Fitting a minibinder to a surface of glycines, tyrosines and acids

A glycine offers a binder no side chain to grip, only a shallow patch of backbone. The site considered here has several, set among greasy side chains, tyrosines and acidic groups on neighbouring helices and loops. The chemical problem is to cover the nonpolar surface closely without leaving the polar groups beside it stripped of water and short of partners.

The target is a protein from a Gammaproteobacteria bacterium, annotated as an N-methyl-D-aspartate receptor NMDAR2C subunit, and the sequence may be one domain of it. Every structure and outcome below is a computed prediction, and none comes from an experiment.

Target sequence: MNTLENRFIDLWCAYSRSPNRQLAKDVHQGLVEYYNEDWRSYHTFKHIRDTLRWLDDCKEHADDSDAIEMAIWFHDCIYVIGASDNEARSRDYFLGVSGGALDDRFRGRVAHLIMDTCHNEKPDSNDGRLIADIDLTSFGLAWEDYYSDFIDVQKECCIHKPATFESKTFYMNKLKERKTIYYSDFYLQHYEASAQHNIANHLDRITLEYQEQGTVS

Starting binder, a minibinder of 94 residues: GDAAPRMFLNLMRAAPLSGVLEQAAAFIALVEDPASSEEELRRELRELIAALRENARRRAAEASGGEGERILRRVEERVEETERLFEEFLRERQ

This is the structural model for those sequences.
């Protein structure tokens, strides 16, 4: 079944200066190879598939949903565990593979949107805020799906060393410093309450876990 | 043409993950610049290939069994294909 492959090929060709379906297929195959790296547990092709579905649920709120979709395809393709610049590396990969092939204005919009998935600061555009929310959808899922995604992220983060209380709670604590988890009206309406509940519940469980370990030790 | 994006894909397969991404991207940026001379492009490609080979030698030295030999062979195959695509690009540019 190559439905997602055809979706990518059609998108790539729609923004190509000279459409070439075989080049689009080769670019897609390169992405598949990255997202199928055997050490990946969360940043896999499943994450891309799920994120594309989440875009589909809200793309009427996007100014340029095609640019958001292209950014989703690339935003985690280069990933080095523990690096602070993975999004910039993924942006550079997109720019490298699209140079000479895709429309330059589109390339610029996509490159900017990839950087909006860094989550370091509030994006300055509607679409930047939307892709940032889409990328954090896991926090607002039903508890079982939220927790499953957390475990997968933890597997990746802990390939080289065990998790600590600080490493498990760091990002959730950063999100709690914000007034809201999400930026867009759609995510505030549909995901914010669940994300707040999941984070609070999970932090309580982690705190109890480490208190029990300290008591036993 | 599609020679430039194909060169980039091939270079990234030669040094997986983060080996030479910055250097490959910089080279492709030069390929995209119409002011770049053929001499400059050839010089930059030679330097990039040298970096790919050095990266491969380091990885092969750390590998065990026959994996080191496979790493070196794969890199040379990718270098040969990149050189072929580069000459195709130069023909298209003219």
């Amino acid at each position: 079944m190559n439905t997602l492959e055809n979706r990518f090929i059609d998108l790539w060709c729609a923004y190509s200066r000279s459409p070439n379906r075989q080049l689009a297929k080769d670019v897609h195959q390169g992405l598949v190879e990255y997202y199928n790296e055997d050490w990946r547990s969360y940043h896999t092709f499943k994450h891309i598939r799920d994120t594309l579905r989440w875009l589909d649920d809200c793309k009427e709120h996007a100014d340029d949903s095609d640019a958001i979709e292209m950014a989703i395809w690339f935003h985690d393709c280069i990933y080095v565990i523990g690096a602070s610049d993975n999004e910039a590396r993924s942006r550079d990969y997109f720019l490298g593979v699209s140079g000479g092939a895709l429309d330059d204005r589109f390339r610029g919009r996509v490159a900017h949107l990839i950087m909006d998935t860094c989550h370091n600061e509030k994006p300055d555009s509607n679409d930047g805020r939307l892709i940032a929310d889409i990328d954090l959808t896991s926090f607002g899922l039903a508890w079982e799906d939220y927790y499953s995604d957390f475990i997968d992220v933890q597997k990746e983060c802990c390939i080289h060393k065990p998790a600590t209380f600080e490493s498990k709670t760091f990002y959730m604590n950063k999100l709690k410093e914000r007034k809201t988890i999400y930026y867009s009206d759609f995510y505030l309406q549909h995901y914010e309450a669940s994300a707040q509940h999941n984070i609070a519940n999970h932090l309580d469980r982690i705190t109890l876990e480490y208190q029990e370990q300290g008591t036993v030790s | 043409g599609d020679a430039a994006p194909r060169m980039f894909l091939n270079l990234m397969r030669a040094a997986p993950l983060s080996g030479v991404l910055e250097q490959a991207a910089a080279f492709i940026a030069l390929v995209e610049d119409p002011a770049s001379s053929e001499e400059e492009l050839r010089r930059e490609l030679r330097e990039l290939i040298a970096a790919l080979r050095e990266n491969a030698r380091r990885r092969a030295a750390e590998a065990s069994g026959g994996e080191g030999e496979r790493i070196l062979r794969r890199v040379e195959e990718r270098v040969e294909e990149t050189e072929r695509l580069f000459e195709e690009f130069l023909r298209e540019r003219q």

The binder meets the target with two helices. On the first, Pro5, Phe8, Leu9 and Met12 cover a stretch that includes the target's Leu23, Val27, Tyr93, Gly96 and Val97, while Arg6 and Arg13 form salt bridges with the target's Asp26 and Glu33. On the second, Leu21 rests against the target's Arg89 and Tyr93, and Glu32 lies over its Gly99 and pairs with its Arg107. Each design edits the binder and is compared with the running best, initially this starting sequence.

What happens with valine in place of Arg13, lysine in place of Leu17 and tyrosine in place of Ile28? Predicted affinity is lower. Valine cannot keep Arg13's salt bridge to the target's Glu33, and Lys17 and Tyr28 only graze the target, as their predecessors did. The binder's Glu32 also leaves the target's Gly99. The lost charge pair is a plausible cause, though the edits cannot be separated.

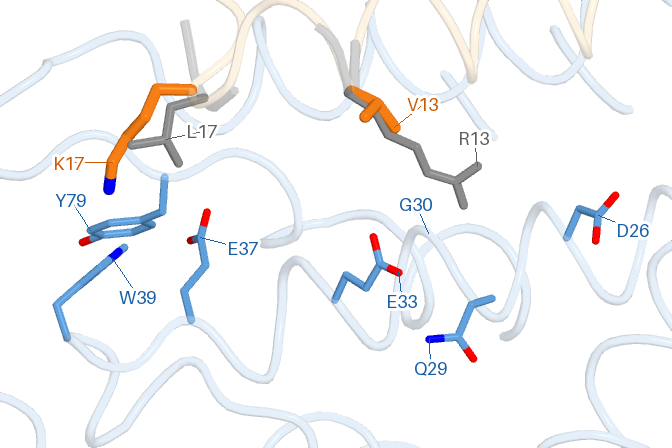
Valine at 13 and lysine at 17 near the target's Glu33, Glu37, Trp39 and Tyr79, with old side chains gray, new ones orange and target residues blue. Each close-up shows one of several predicted models, with close polar atoms joined by dashes; the discussion ignores those that don't recur across predictions.

How does methionine fare in place of Pro5? It is strongly disfavored by the calculation. Proline sat against the target's Leu23, but with methionine the binder cannot be placed reliably, so there are no new contacts to read. A compact, rigid ring may suit the start of this helix better than a long, flexible chain.

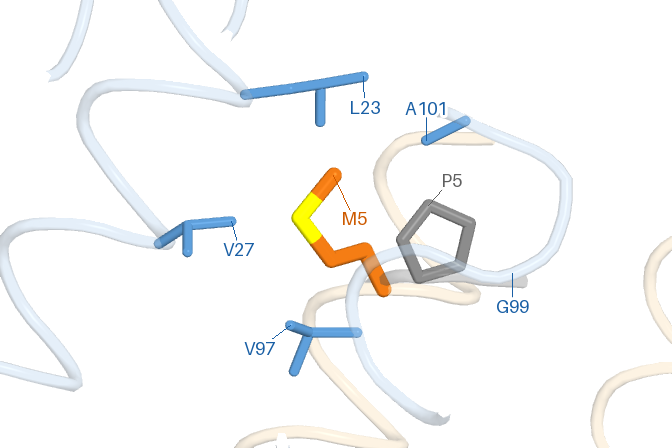
Methionine in place of Pro5, with the target's Leu23, Val27, Val97 and Ala101.

What about asparagine in place of Arg6? The edit is predicted to destabilize the complex. Arginine leaned on the target's Leu23 and paired with its Asp26, whereas the shorter, neutral asparagine only brushes Leu23. Both reach and positive charge appear useful here.

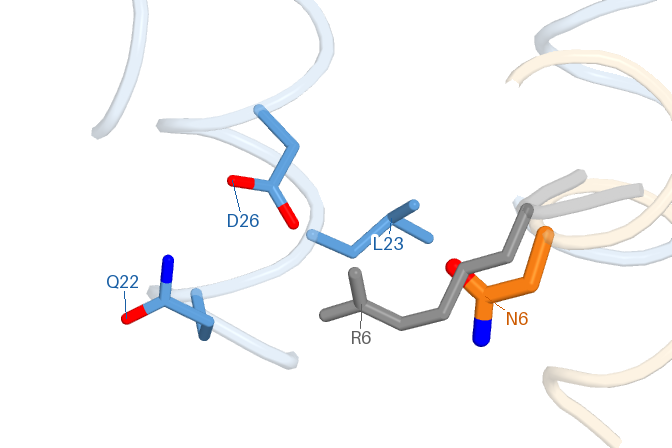
Asparagine in place of Arg6, with the target's Gln22, Leu23 and Asp26.

What comes of glycine in place of Pro5, tyrosine in place of Phe8 and valine in place of Leu21? Predicted affinity is far lower. The original residues touched the target's Leu23, its surface around Gly96, and its Arg89 and Tyr93, respectively. The edited binder finds no dependable position on the target, so contacts cannot apportion the blame.

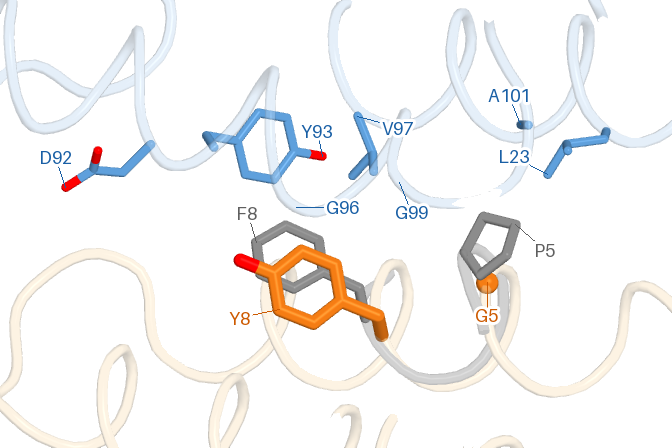
Glycine at 5 and tyrosine at 8, with the target's Leu23, Tyr93, Gly96 and Val97.

What does alanine do in place of Pro16? It is predicted to stabilize the complex, and this design becomes the running best. Proline made no lasting contact, while alanine settles against the target's Tyr34. Other binder residues shift too: Pro5 trades the target's Leu23 for Ala101, Phe8 leaves Tyr93 and Gly96 for Gly99, and Met12 gains Gly96. Proline this far into a helix interrupts backbone hydrogen bonding, so removing it may let the helix seat better.

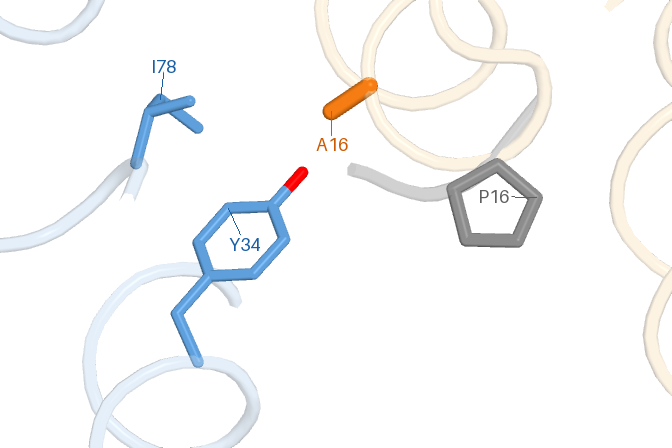
Alanine in place of Pro16, with the target's Tyr34 and Ile78.

And glutamate in place of the binder's Gln23? Predicted affinity is higher, and the edit joins Ala16 in the running best. Neither side chain keeps in touch with the target, so the contacts do not explain the gain.

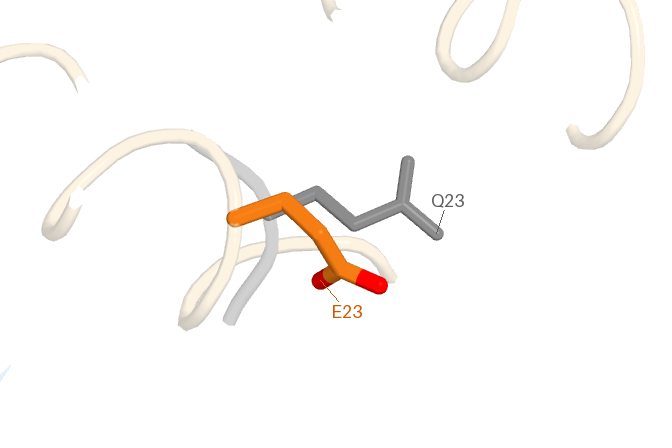
Glutamate in place of Gln23, with no target residue near enough to draw.

How does the binder respond to valine in place of Phe8, phenylalanine in place of Leu9 and alanine in place of Arg13? The combination is predicted to destabilize the complex severely. In the running best, Arg13 pairs with the target's Glu33, hydrogen bonds to Tyr34 and lies along Tyr34 and Tyr93; alanine only skims those rings. Val8 loses the target's Gly99, and the binder's Arg6 loses its salt bridge. Phe9 keeps leucine's partners and adds the target's Leu23, but any benefit seems swamped by the losses.

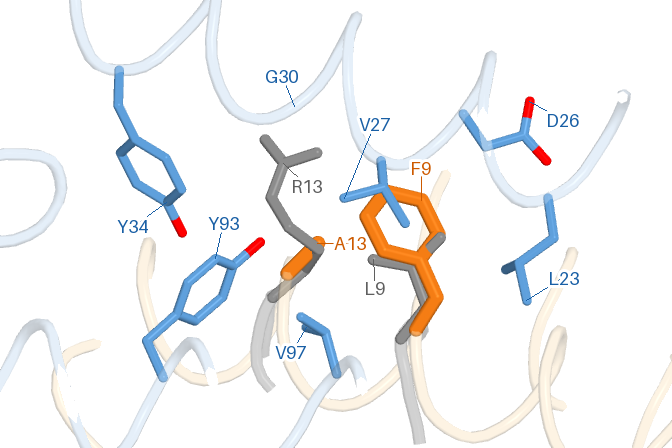
Phenylalanine at 9 and alanine at 13, with the target's Leu23, Val27, Tyr34 and Tyr93.

What follows from glutamate in place of Asp2, tyrosine in place of Arg6 and valine in place of Phe8? The calculation disfavors this design heavily. Glu2 drops a faint contact with the target's Asn20. Tyr6 hydrogen bonds to Asn20 and the backbone of the target's Leu23, but gives up the Asp26 salt bridge. Val8 again misses the target's Gly99, and the binder's Arg13 slips off Tyr34. The new hydrogen bonds apparently cannot offset these changes together.

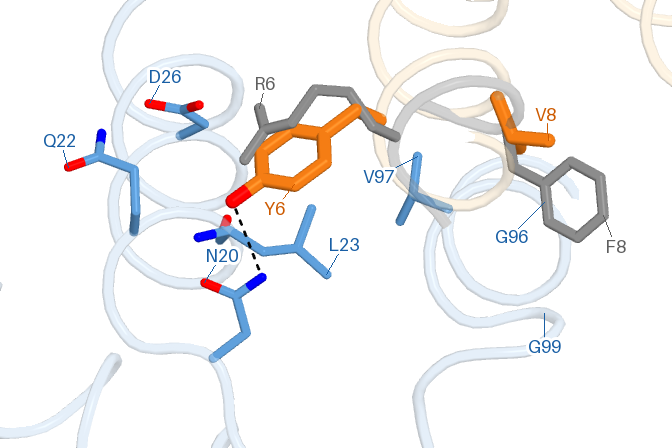
Tyrosine at 6 and valine at 8, with the target's Asn20, Leu23, Asp26 and Gly99.

Does alanine in place of Val31 make a difference? Predicted affinity is about the same, and the running best stands. Neither residue engages the target, which fits a position that contributes little to the interface.

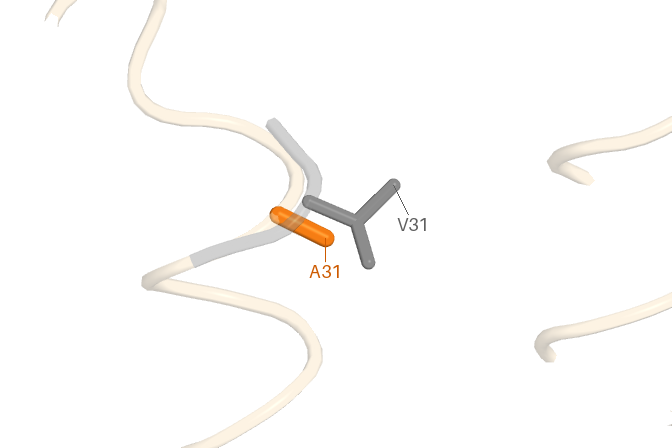
Alanine in place of Val31, with no target residue within drawing range.

What does tyrosine in place of Phe8 do on its own? The calculation finds little to choose between them, so phenylalanine stays. Either ring lies over the target's Gly99. The binder's Glu32 leaves the target's Gly99 and Gly100 but picks up a salt bridge to its Arg17, perhaps an even trade.

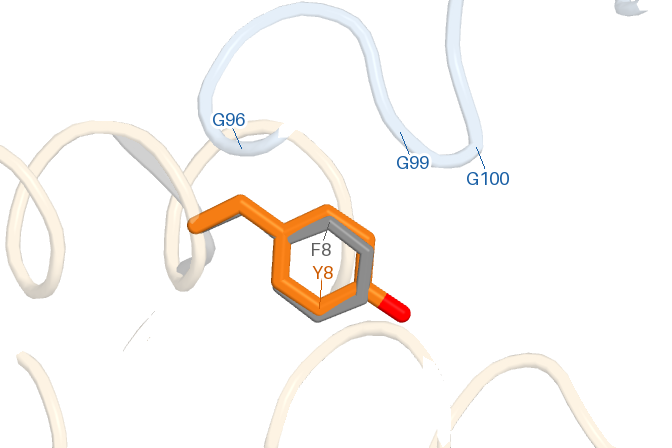
Tyrosine in place of Phe8, with the target's Gly96, Gly99 and Gly100.

What if tyrosine in place of Phe8 comes with glutamine in place of Leu21 and leucine in place of Ile28? Predicted affinity falls sharply. Tyr8 still covers the target's Gly99 and Leu28 still covers its Gly96. Leu21, however, nestled against the target's Ile78 and Arg89, and glutamine keeps only a glancing contact with Arg89. The binder's Arg13 also loses the target's Tyr34. Since Tyr8 alone was neutral, suspicion falls on the other edits, chiefly the polar residue at 21.

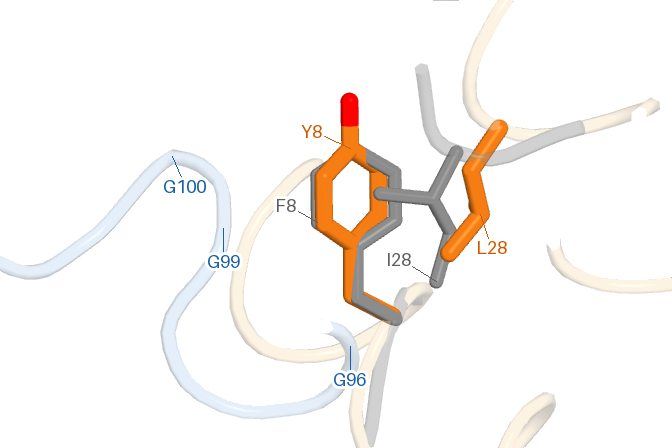
Tyrosine at 8 and leucine at 28, with the target's Gly96, Gly99 and Gly100.

What is the effect of asparagine in place of Phe8, arginine in place of Ala25 and leucine in place of Glu32? The design is favored by the calculation, and all three edits enter the running best. Where phenylalanine simply covered the target's Gly99, Asn8 hydrogen bonds to its backbone. Arg25 reaches surface that alanine did not, lying along the target's Asp92 and Leu95 and forming a salt bridge with Asp92. Leu32 stays on Gly99, without glutamate's hydrogen bond to the target's Gly100 backbone, and the binder's Leu21 regains Tyr93. No single edit can claim the gain.

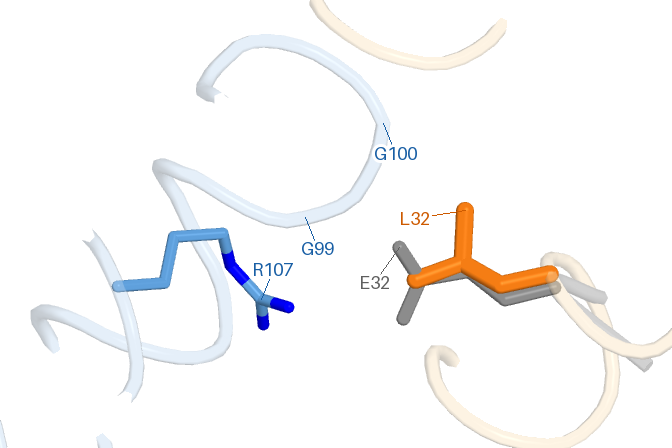
Leucine in place of Glu32, with the target's Gly99, Gly100 and Arg107.

What happens with asparagine in place of Leu21? A large drop in affinity is predicted. Leucine fitted against the target's Ile78, Arg89 and Tyr93; asparagine holds none of them, and the binder's Arg13 parts from the target's Tyr34. The two side chains are similar in size, so this spot probably needs leucine's nonpolar character, consistent with the earlier glutamine design.

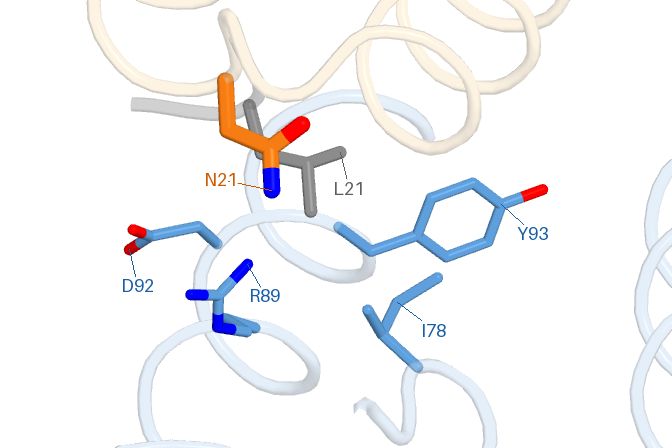
Asparagine in place of Leu21, with the target's Ile78, Arg89 and Tyr93.

How about methionine in place of Asn8? It is predicted to destabilize the complex greatly. Methionine touches the target's Gly99 but cannot replace the hydrogen bond to its backbone. The binder's Pro5 also loses the target's Ala101, and Arg13 loses its hydrogen bond to Tyr34. Asparagine's bond may help position the helix in this design, although aromatic rings managed without it earlier.

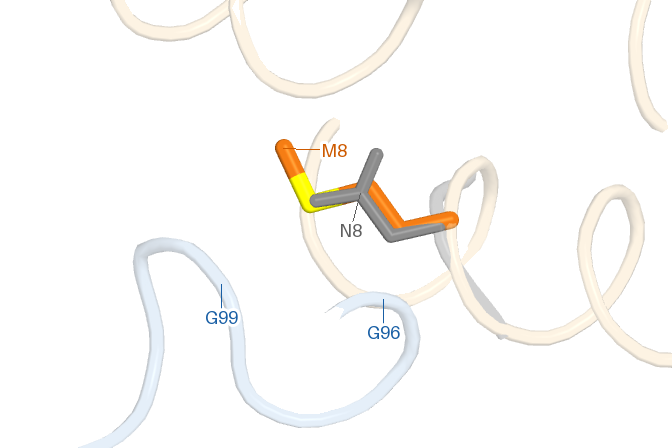
Methionine in place of Asn8, with the target's Gly96 and Gly99.

Does phenylalanine in place of Leu32 change the picture? Predicted affinity hardly moves, and leucine is kept. The ring extends coverage from the target's Gly99 to Gly100, while the binder's Leu9 loses the target's Val97, so gain and loss may cancel.

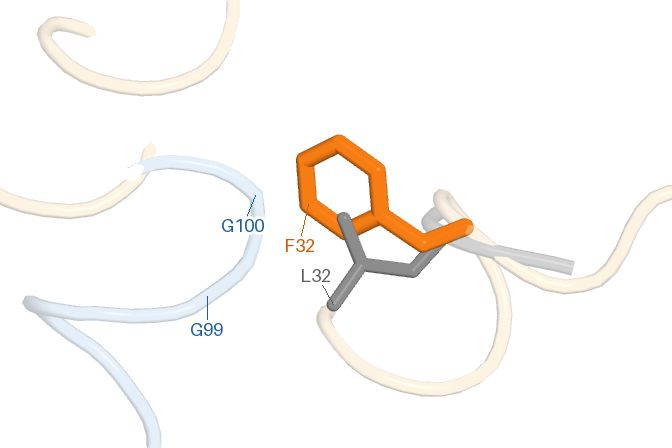
Phenylalanine in place of Leu32, with the target's Gly99 and Gly100.

And proline in place of Leu32? The calculation disfavors it. Contact with the target's Gly99 disappears and the binder's Arg13 leaves Tyr34, even though Pro5 and Ala16 pick up the target's Leu23 and Tyr34. Proline probably lacks the reach of the other residues tried here, and may also distort the second helix.

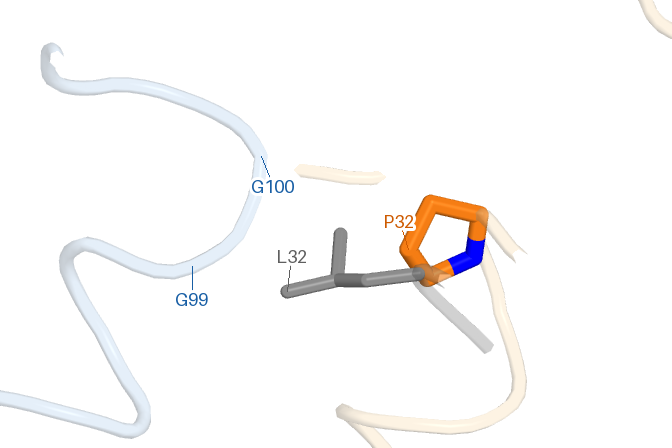
Proline in place of Leu32, with the target's Gly99 and Gly100.

The best design overall therefore carries Asn8, Ala16, Glu23, Arg25 and Leu32. Its predicted affinity is far higher than that of the start, and its interface is modelled with confidence.

Final sequence: GDAAPRMNLNLMRAAALSGVLEEARAFIALVLDPASSEEELRRELRELIAALRENARRRAAEASGGEGERILRRVEERVEETERLFEEFLRERQ

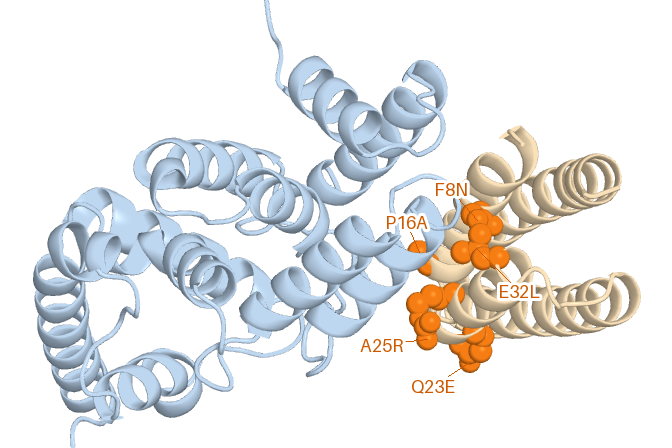
The whole final complex, with the target pale blue, the binder pale orange and the side chains that differ from the start as orange spheres.

The predictions favor a nonpolar centre with arginines reaching out to the target's acids. Leu21 should stay greasy against the target's Ile78, Arg89 and Tyr93, while Leu9 and Met12 cover its Val27, Tyr93 and Val97. Arg6, Arg13 and Arg25 pair with the target's Asp26, Glu33 and Asp92, and each also lays its long chain on neighbouring surface. The evidence is most direct for Arg6, since the other two changed only alongside further edits.

Around the target's glycines, the calculation favors asparagine at binder position 8 to bond with the Gly99 backbone, and accepts leucine or phenylalanine at 32, with Ile28 covering Gly96. It prefers proline at 5, alanine at 16 and, for no evident reason, glutamate at 23. The things to avoid, by these predictions, are a polar side chain at 21, methionine at 5 or 8, proline at 16 or 32, and edits that strip the arginines of their acidic partners.